The surface that the binder covered ran from a pair of helices to the neighboring strands and loops of a bacterial HTH arsR-type domain-containing protein. It was largely polar, rich in glutamines and basic side chains, with an exposed tyrosine and proline among them.

The target had this sequence: MANDTFSALADPTRRGILELLAGNPELSATQIYERFDVSPQAISQHLKILRETQLVRVEKRAQQRIYSLNIDPVKELEHWAQAIRQQWDGRLNAMDRVLAEEMAKRKANQANHENKGE

The starting design was a helical minibinder of 70 residues: SDYDFEDYEDLMEELFDMMNDNGYDAGNLSPEELQEIVEMAYNYLMENFPGMSEDEAMEAAIPIVMWMLQ

The predicted pose of the binder on its target:
Amino acid sequence: MANDTFSALADPTRRGILELLAGNPELSATQIYERFDVSPQAISQHLKILRETQLVRVEKRAQQRIYSLNIDPVKELEHWAQAIRQQWDGRLNAMDRVLAEEMAKRKANQANHENKGE
Amino acid sequence: SDYDFEDYEDLMEELFDMMNDNGYDAGNLSPEELQEIVEMAYNYLMENFPGMSEDEAMEAAIPIVMWMLQ
Repeated sequence: MANDTFSALADPTRRGILELLAGNPELSATQIYERFDVSPQAISQHLKILRETQLVRVEKRAQQRIYSLNIDPVKELEHWAQAIRQQWDGRLNAMDRVLAEEMAKRKANQANHENKGE
Repeated sequence: SDYDFEDYEDLMEELFDMMNDNGYDAGNLSPEELQEIVEMAYNYLMENFPGMSEDEAMEAAIPIVMWMLQ
């Protein structure tokens, strides 16, 4: 996963654009401009960044520009986050299992000792 | 709005690219920068809308650019 994806997602307006496109499979440039309180010039620059980082696709249809979400970098981000969480959870579960096994050994040794003392 | 700016999106994106590449800020344009933007819009309309007269191209260029600059 490229640093460009993280940098692109750091801006809340760019995240908002991606959320909009996730719910609306194809939108024209002016349909996007009209959904946000920032200037059309600022949205155009955000769309350029999103296109350059491959988070959106653009298609020219006559004099219009139609934007759609490219889900592939989002899937890569999800896989990265899941891998981090799985490594973390696996370490904690292994520690818990080792502790449970040691406590069971101590309990079994204690019970055997008590039976022999009787 | 009722004005169909979707018919001019390729023009608008080209103009925004030029503005951003040159550091022109829609909120603080010099008269010379504004003239350049309007002239580029006019030329684009003349080249890409072949039935449009010179007067019609200038009449269309102004509202398009003004919409872009808000």

Every structure and outcome here was computed rather than measured, reflecting a model's judgment of the interface. Each mutation was made in the binder, always on the best design so far, which I'll call the incumbent.

The first mutant was Glu9Asp, in helix 1. The glutamate had hydrogen-bonded to the target's Ser28 and Thr30, and to its backbone at Ala29, Thr30 and Arg65. Once Glu9Asp was in the sequence, predicted affinity was higher, and this became the incumbent. Aspartate gave up Ser28 but kept the other hydrogen bonds, while the binder's Phe5 and Asp7 gained bonds to the target's Thr30 and Gln64, respectively. The shorter side chain probably drew this end of the helix closer.

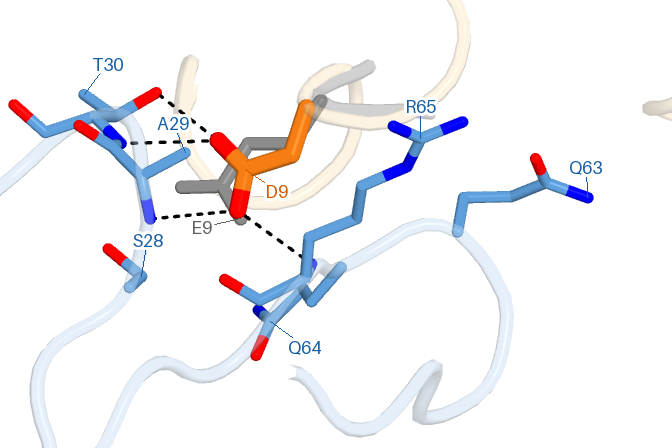
Glu9Asp, with the old side chain gray, the new one orange, and target residues, including Ala29, Thr30 and Arg65, blue. The close-ups each come from a single predicted structure, whose polar contacts are dashed; some don't hold up in repeat predictions, and the text doesn't count them.

Next came Ala26Ser + Trp67Phe. Ala26, in a loop, had bonded through its backbone to the target's Gln41, and Trp67, in helix 3, had rested against the target's Thr30, Tyr33 and Glu34. With these mutations, the binder was expected to bind more tightly, and both were carried forward. Serine added a side-chain hydrogen bond to Gln41, while phenylalanine still covered Thr30 and Tyr33. Either the extra bond or the more compact ring could have been responsible.

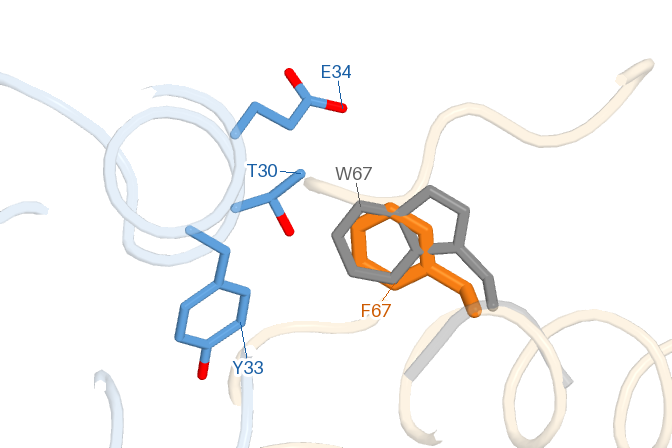
Trp67Phe beside the target's Thr30, Tyr33 and Glu34.

Asp17Glu + Asp21Tyr changed two helix 1 aspartates that had only grazed the target's Lys48. When assessed, the mutant was predicted to underperform the incumbent by a wide margin. It could not be placed reliably on the target, so no contacts explained the result. Losing an acid near the lysine may have mattered, as may the added bulk.

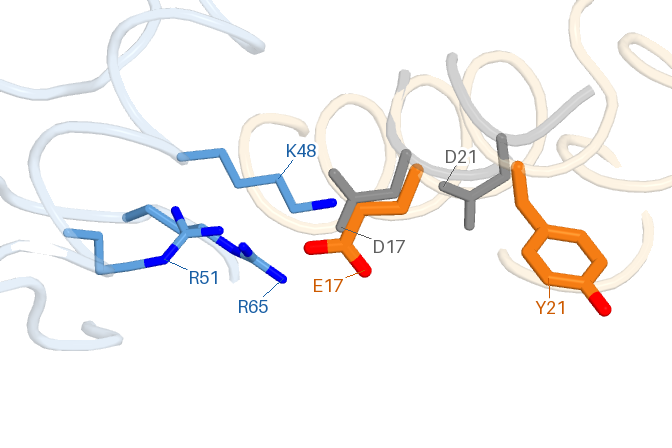
Asp17Glu + Asp21Tyr with the target's Lys48, Arg51 and Arg65.

Glu6Ser + Asp17Lys also lay in helix 1. Glu6 had touched the target's Ser28, Thr30 and Gln64 and hydrogen-bonded to its Gln31, while Asp17 had sat just within reach of its Lys48. In terms of predicted binding, the pair made the binder far inferior to the incumbent, and no dependable arrangement emerged. Removing two acids and adding a lysine plausibly suited this basic surface poorly.

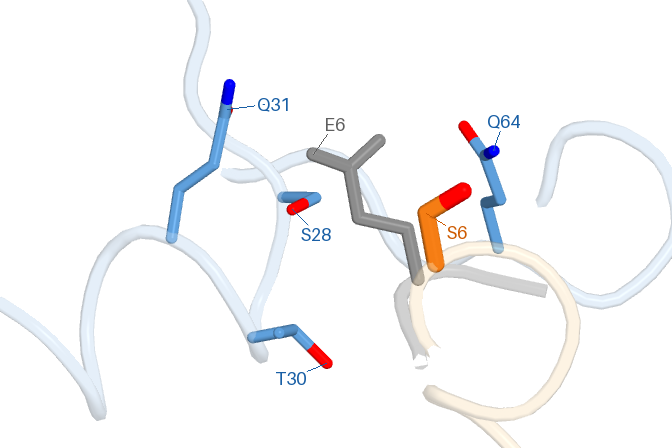
Glu6Ser, laid onto the incumbent's pose, near the target's Ser28, Thr30, Gln31 and Gln64.

Glu6Ile replaced that same glutamate, the partner of the target's Gln31, on its own. Relative to the incumbent, it seemed in the model to disfavor complex formation. Isoleucine still met the target's Ser28 and Gln64 but lost Thr30 and Gln31, although some packing appeared elsewhere. A branched hydrocarbon cannot supply the hydrogen bond, which likely contributed to the decline.

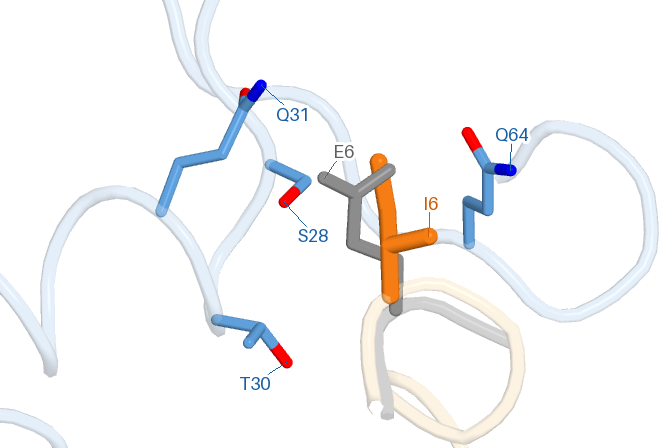
Glu6Ile among the target's Ser28, Thr30, Gln31 and Gln64.

Tyr8Ile + Asp25Phe altered two peripheral residues: Tyr8 in helix 1 had brushed the target's Gln63, and Asp25 in the loop its Gln41. This mutant's computed classification was strongly affinity-reducing. Its position on the target was uncertain, and such faint original contacts did not account for so large a drop.

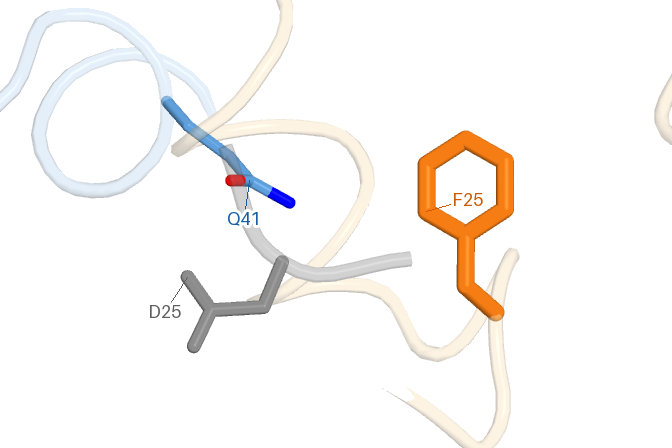
Asp25Phe, superimposed on the incumbent's pose, near the target's Gln41.

Then came Asp10Gly + Tyr24Trp. Asp10, in helix 1, had formed salt bridges with the target's Lys60 and Arg65 and a backbone hydrogen bond with its Gln63. Tyr24, in the loop, had offered its backbone to the target's Gln41. Once both mutations were in, modelled affinity rose, and the mutant became the incumbent. Both backbone bonds survived, the position 10 salt bridges vanished, and the binder's Met12 settled against the target's Tyr33. Perhaps glycine let the helix sit more comfortably, although tryptophan's contribution could not be separated out.

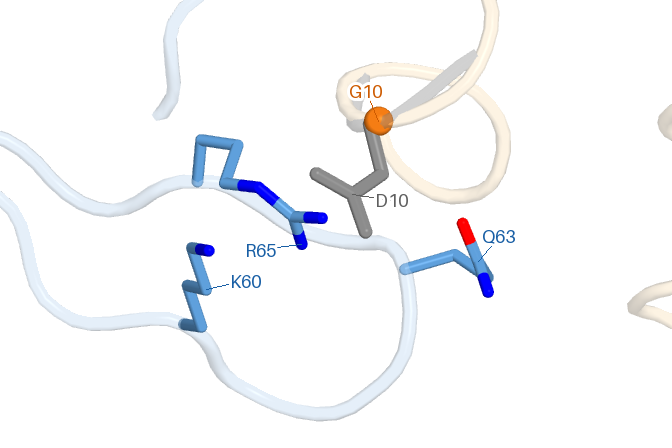
Asp10Gly facing the target's Lys60, Gln63 and Arg65.

Asp25Ser + Phe49Tyr changed two loop residues, the first of which had skimmed the target's Gln41 while the second leaned on its Gln63. With this pair, the binder was expected to bind about as tightly as before, so the incumbent stayed. The new residues made the same contacts, suggesting that neither the lost charge nor the ring's new hydroxyl mattered much.

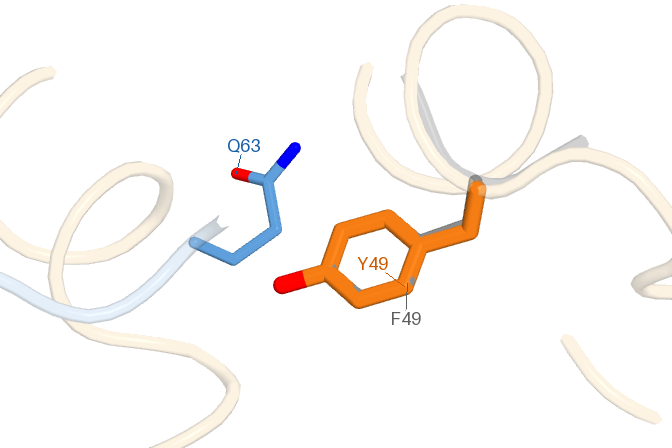
Phe49Tyr next to the target's Gln63.

Tyr44His, in helix 2, replaced a ring that had lain against the target's Gln63 and hydrogen-bonded to it. On assessment, the mutant was predicted to perform like the incumbent, and it was not kept. Histidine hardly reached Gln63, so that hydrogen bond was apparently worth little, as is common where water can substitute.

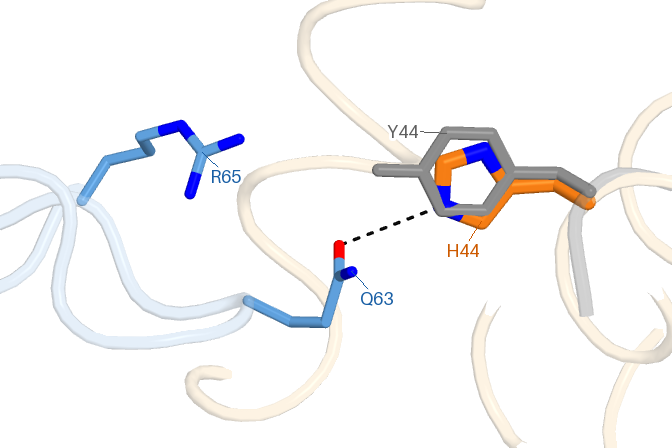
Tyr44His with the target's Gln63 and Arg65.

Asp17Lys + Phe67Asn reversed the charge near the target's Lys48 and replaced the ring that had covered its Thr30, Tyr33 and Glu34. For binding the target, the prediction put this mutant far below the incumbent. The model found no convincing placement. Repulsion from Lys48 and the loss of aromatic packing were both plausible causes.

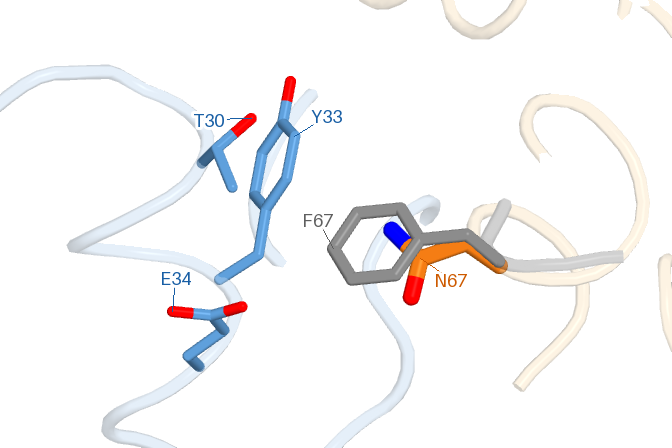
Phe67Asn, overlaid on the incumbent's pose, by the target's Thr30, Tyr33 and Glu34.

Asp7Thr + Phe67Ala exchanged the same ring for a methyl group and replaced the helix 1 aspartate that had bonded to the target's Gln64. Compared with the incumbent, the pair was predicted to disfavor complex formation strongly. There was no trustworthy structure to inspect, and either the missing ring or the missing carboxylate might have been to blame.

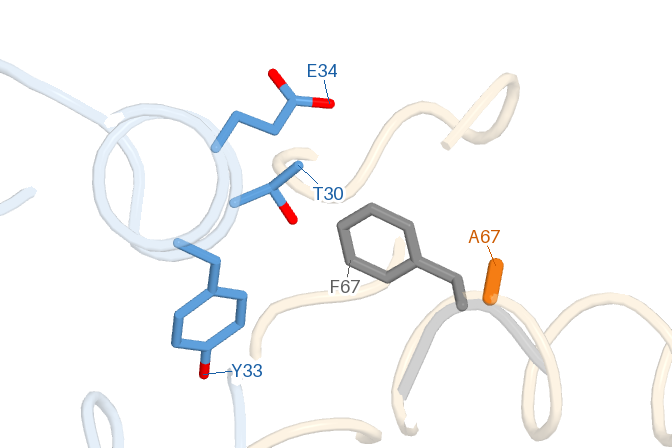
Phe67Ala, laid onto the incumbent's pose, with the target's Thr30, Tyr33 and Glu34.

Met18Leu changed a helix 1 residue that had made no lasting contact with the target. The prediction classed it as affinity-neutral, and the incumbent remained. Leucine made no regular contact either, so one hydrophobic side chain presumably just stood in for another.

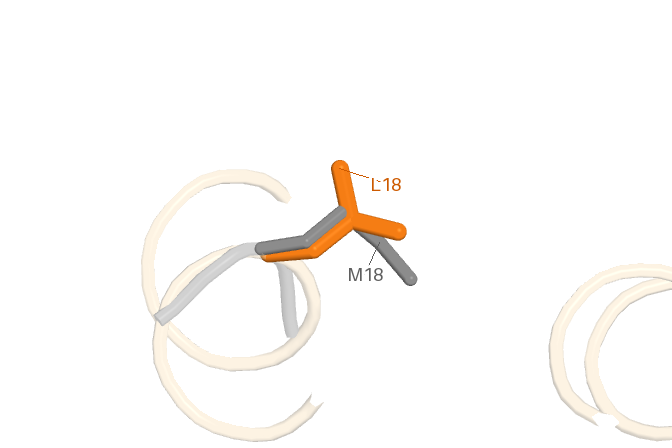
Met18Leu, with no target residue close enough to be drawn.

Phe67Ala was then tried alone, at the site facing the target's Thr30, Tyr33 and Glu34. Once alanine was in the sequence, predicted affinity was far lower. Position 67 lost touch with the target, and although a few contacts formed elsewhere, the binder's Phe16 left Tyr33 and its Glu13 lost a salt bridge to the target's Arg65. This isolated the ring's importance, and suggested that it also steadied helix 1 on the target.

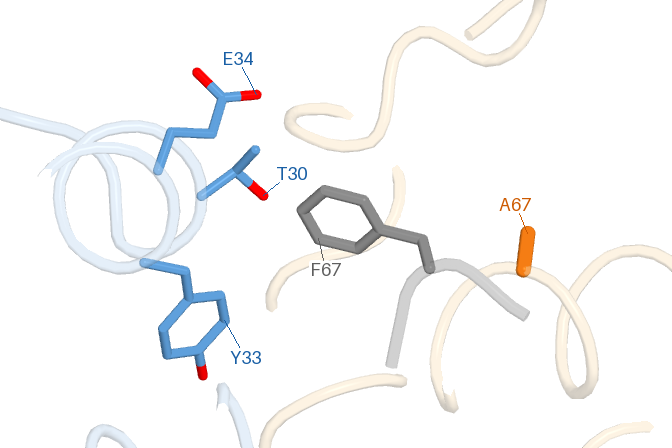
Phe67Ala opposite the target's Thr30, Tyr33 and Glu34.

Glu6Met + Tyr44His replaced the hydrogen-bonding partners of the target's Gln31 and Gln63, respectively. With both mutations, the binder was expected to bind much less tightly than the incumbent, and its orientation was left unresolved. Because Tyr44His alone had made little difference, suspicion fell on the lost carboxylate at position 6, though a joint effect remained possible.

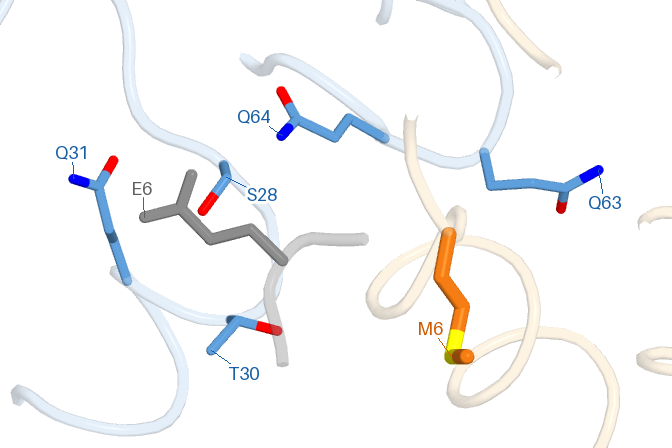
Glu6Met, superimposed on the incumbent's pose, near the target's Ser28, Thr30, Gln31, Gln63 and Gln64.

Gly10Tyr + Phe16Tyr put two tyrosines into helix 1. Gly10 had bonded backbone to backbone with the target's Gln63, and Phe16 had nestled among its Tyr33, Pro40, Gln41 and Ser44. Assessed in the model, the mutant fell well short of the incumbent. Tyr16 kept the same neighbors and Tyr10 spread over the target's Lys60, Gln63, Gln64 and Arg65, but the binder's Met12 lost Tyr33 and its Phe67 lost the target's Glu34. Bulk at position 10 may have shifted the binder, or the hydroxyl at 16 may have been costly to bury.

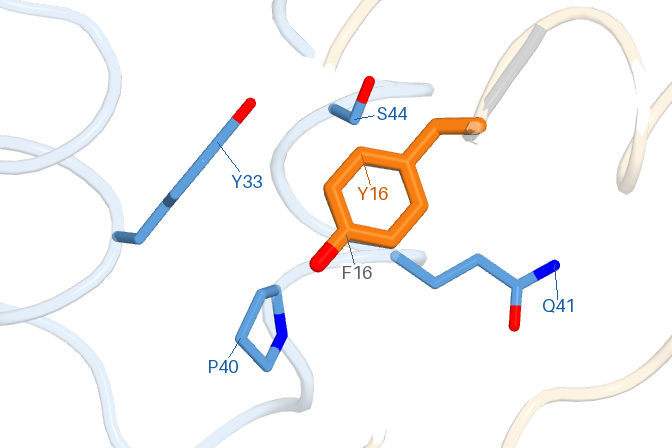
Phe16Tyr among the target's Tyr33, Pro40, Gln41 and Ser44.

Met12Asn + Phe67Asn changed residues in helices 1 and 3 that had both pressed against the target's Tyr33. In computed binding, the pair left the binder greatly inferior to the incumbent. Neither asparagine held on to the target, and the binder's Phe5 and Glu6 lost contacts too. Short polar amides were probably poor substitutes for hydrophobic cover over that tyrosine.

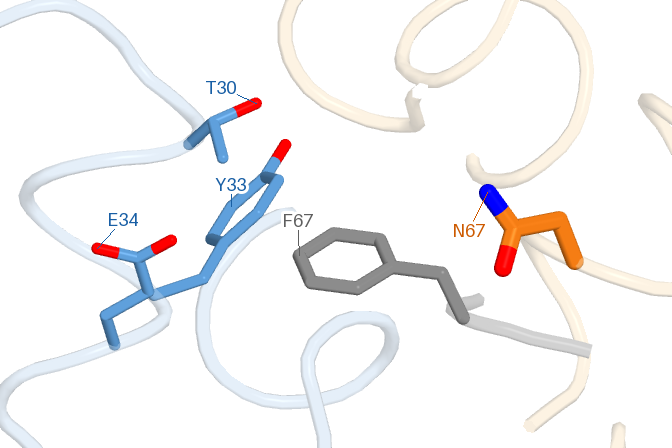
Phe67Asn beside the target's Thr30, Tyr33 and Glu34.

Asp9Asn swapped acid for amide in helix 1, where aspartate had bonded to the target's Thr30 side chain and its backbone at Ala29, Thr30 and Arg65. Relative to the incumbent, it seemed to disfavor the modelled complex severely, and no reliable binding geometry was found. Since the two residues are nearly the same size, the site likely depended on the negative charge, or on two oxygens able to accept hydrogen bonds.

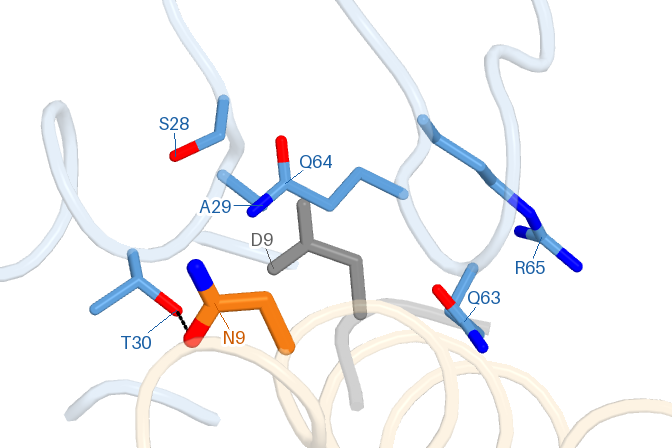
Asp9Asn with target residues including Ala29, Thr30 and Arg65.

The best design overall therefore carried Glu9Asp + Asp10Gly + Tyr24Trp + Ala26Ser + Trp67Phe. It was predicted to bind far better than the starting design, with a confidently modelled interface.

Its sequence was: SDYDFEDYDGLMEELFDMMNDNGWDSGNLSPEELQEIVEMAYNYLMENFPGMSEDEAMEAAIPIVMFMLQ

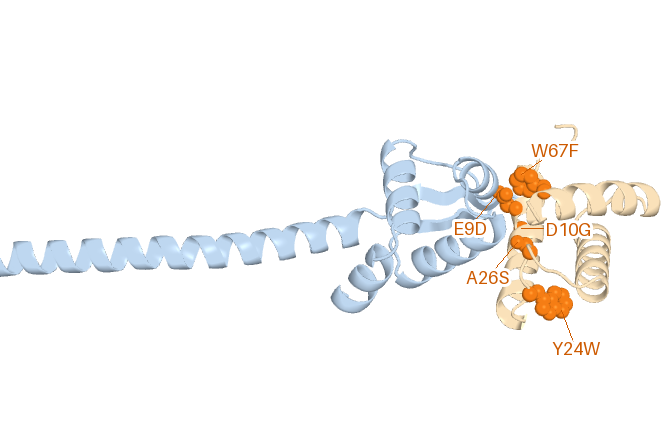
The whole final complex, with the target pale blue, the binder pale orange, and side chains that differ from the start as orange spheres.

So what did this target want from a binder? The predictions favored a short carboxylate at binder position 9, facing the target's backbone at Ala29, Thr30 and Arg65, and a glutamate at position 6, reaching its Gln31. They also favored an aromatic ring at binder position 67, over the target's Thr30 and Tyr33, with the binder's Met12 and Phe16 completing the hydrophobic cover. The binder's Glu13 paired with the target's Arg51 and Arg65, but was never varied. Glycine at 10, tryptophan at 24, serine at 26 and the choice of phenylalanine over tryptophan at 67 were each favored only as part of a pair, while positions 18, 44 and 49 tolerated conservative changes.

The predictions argued against an amide at 9, a nonpolar replacement at 6 and a small side chain at 67. Less certainly, since these mutations came in pairs, they also argued against tyrosines at 10 and 16 and against disturbing the aspartates near the target's Lys48.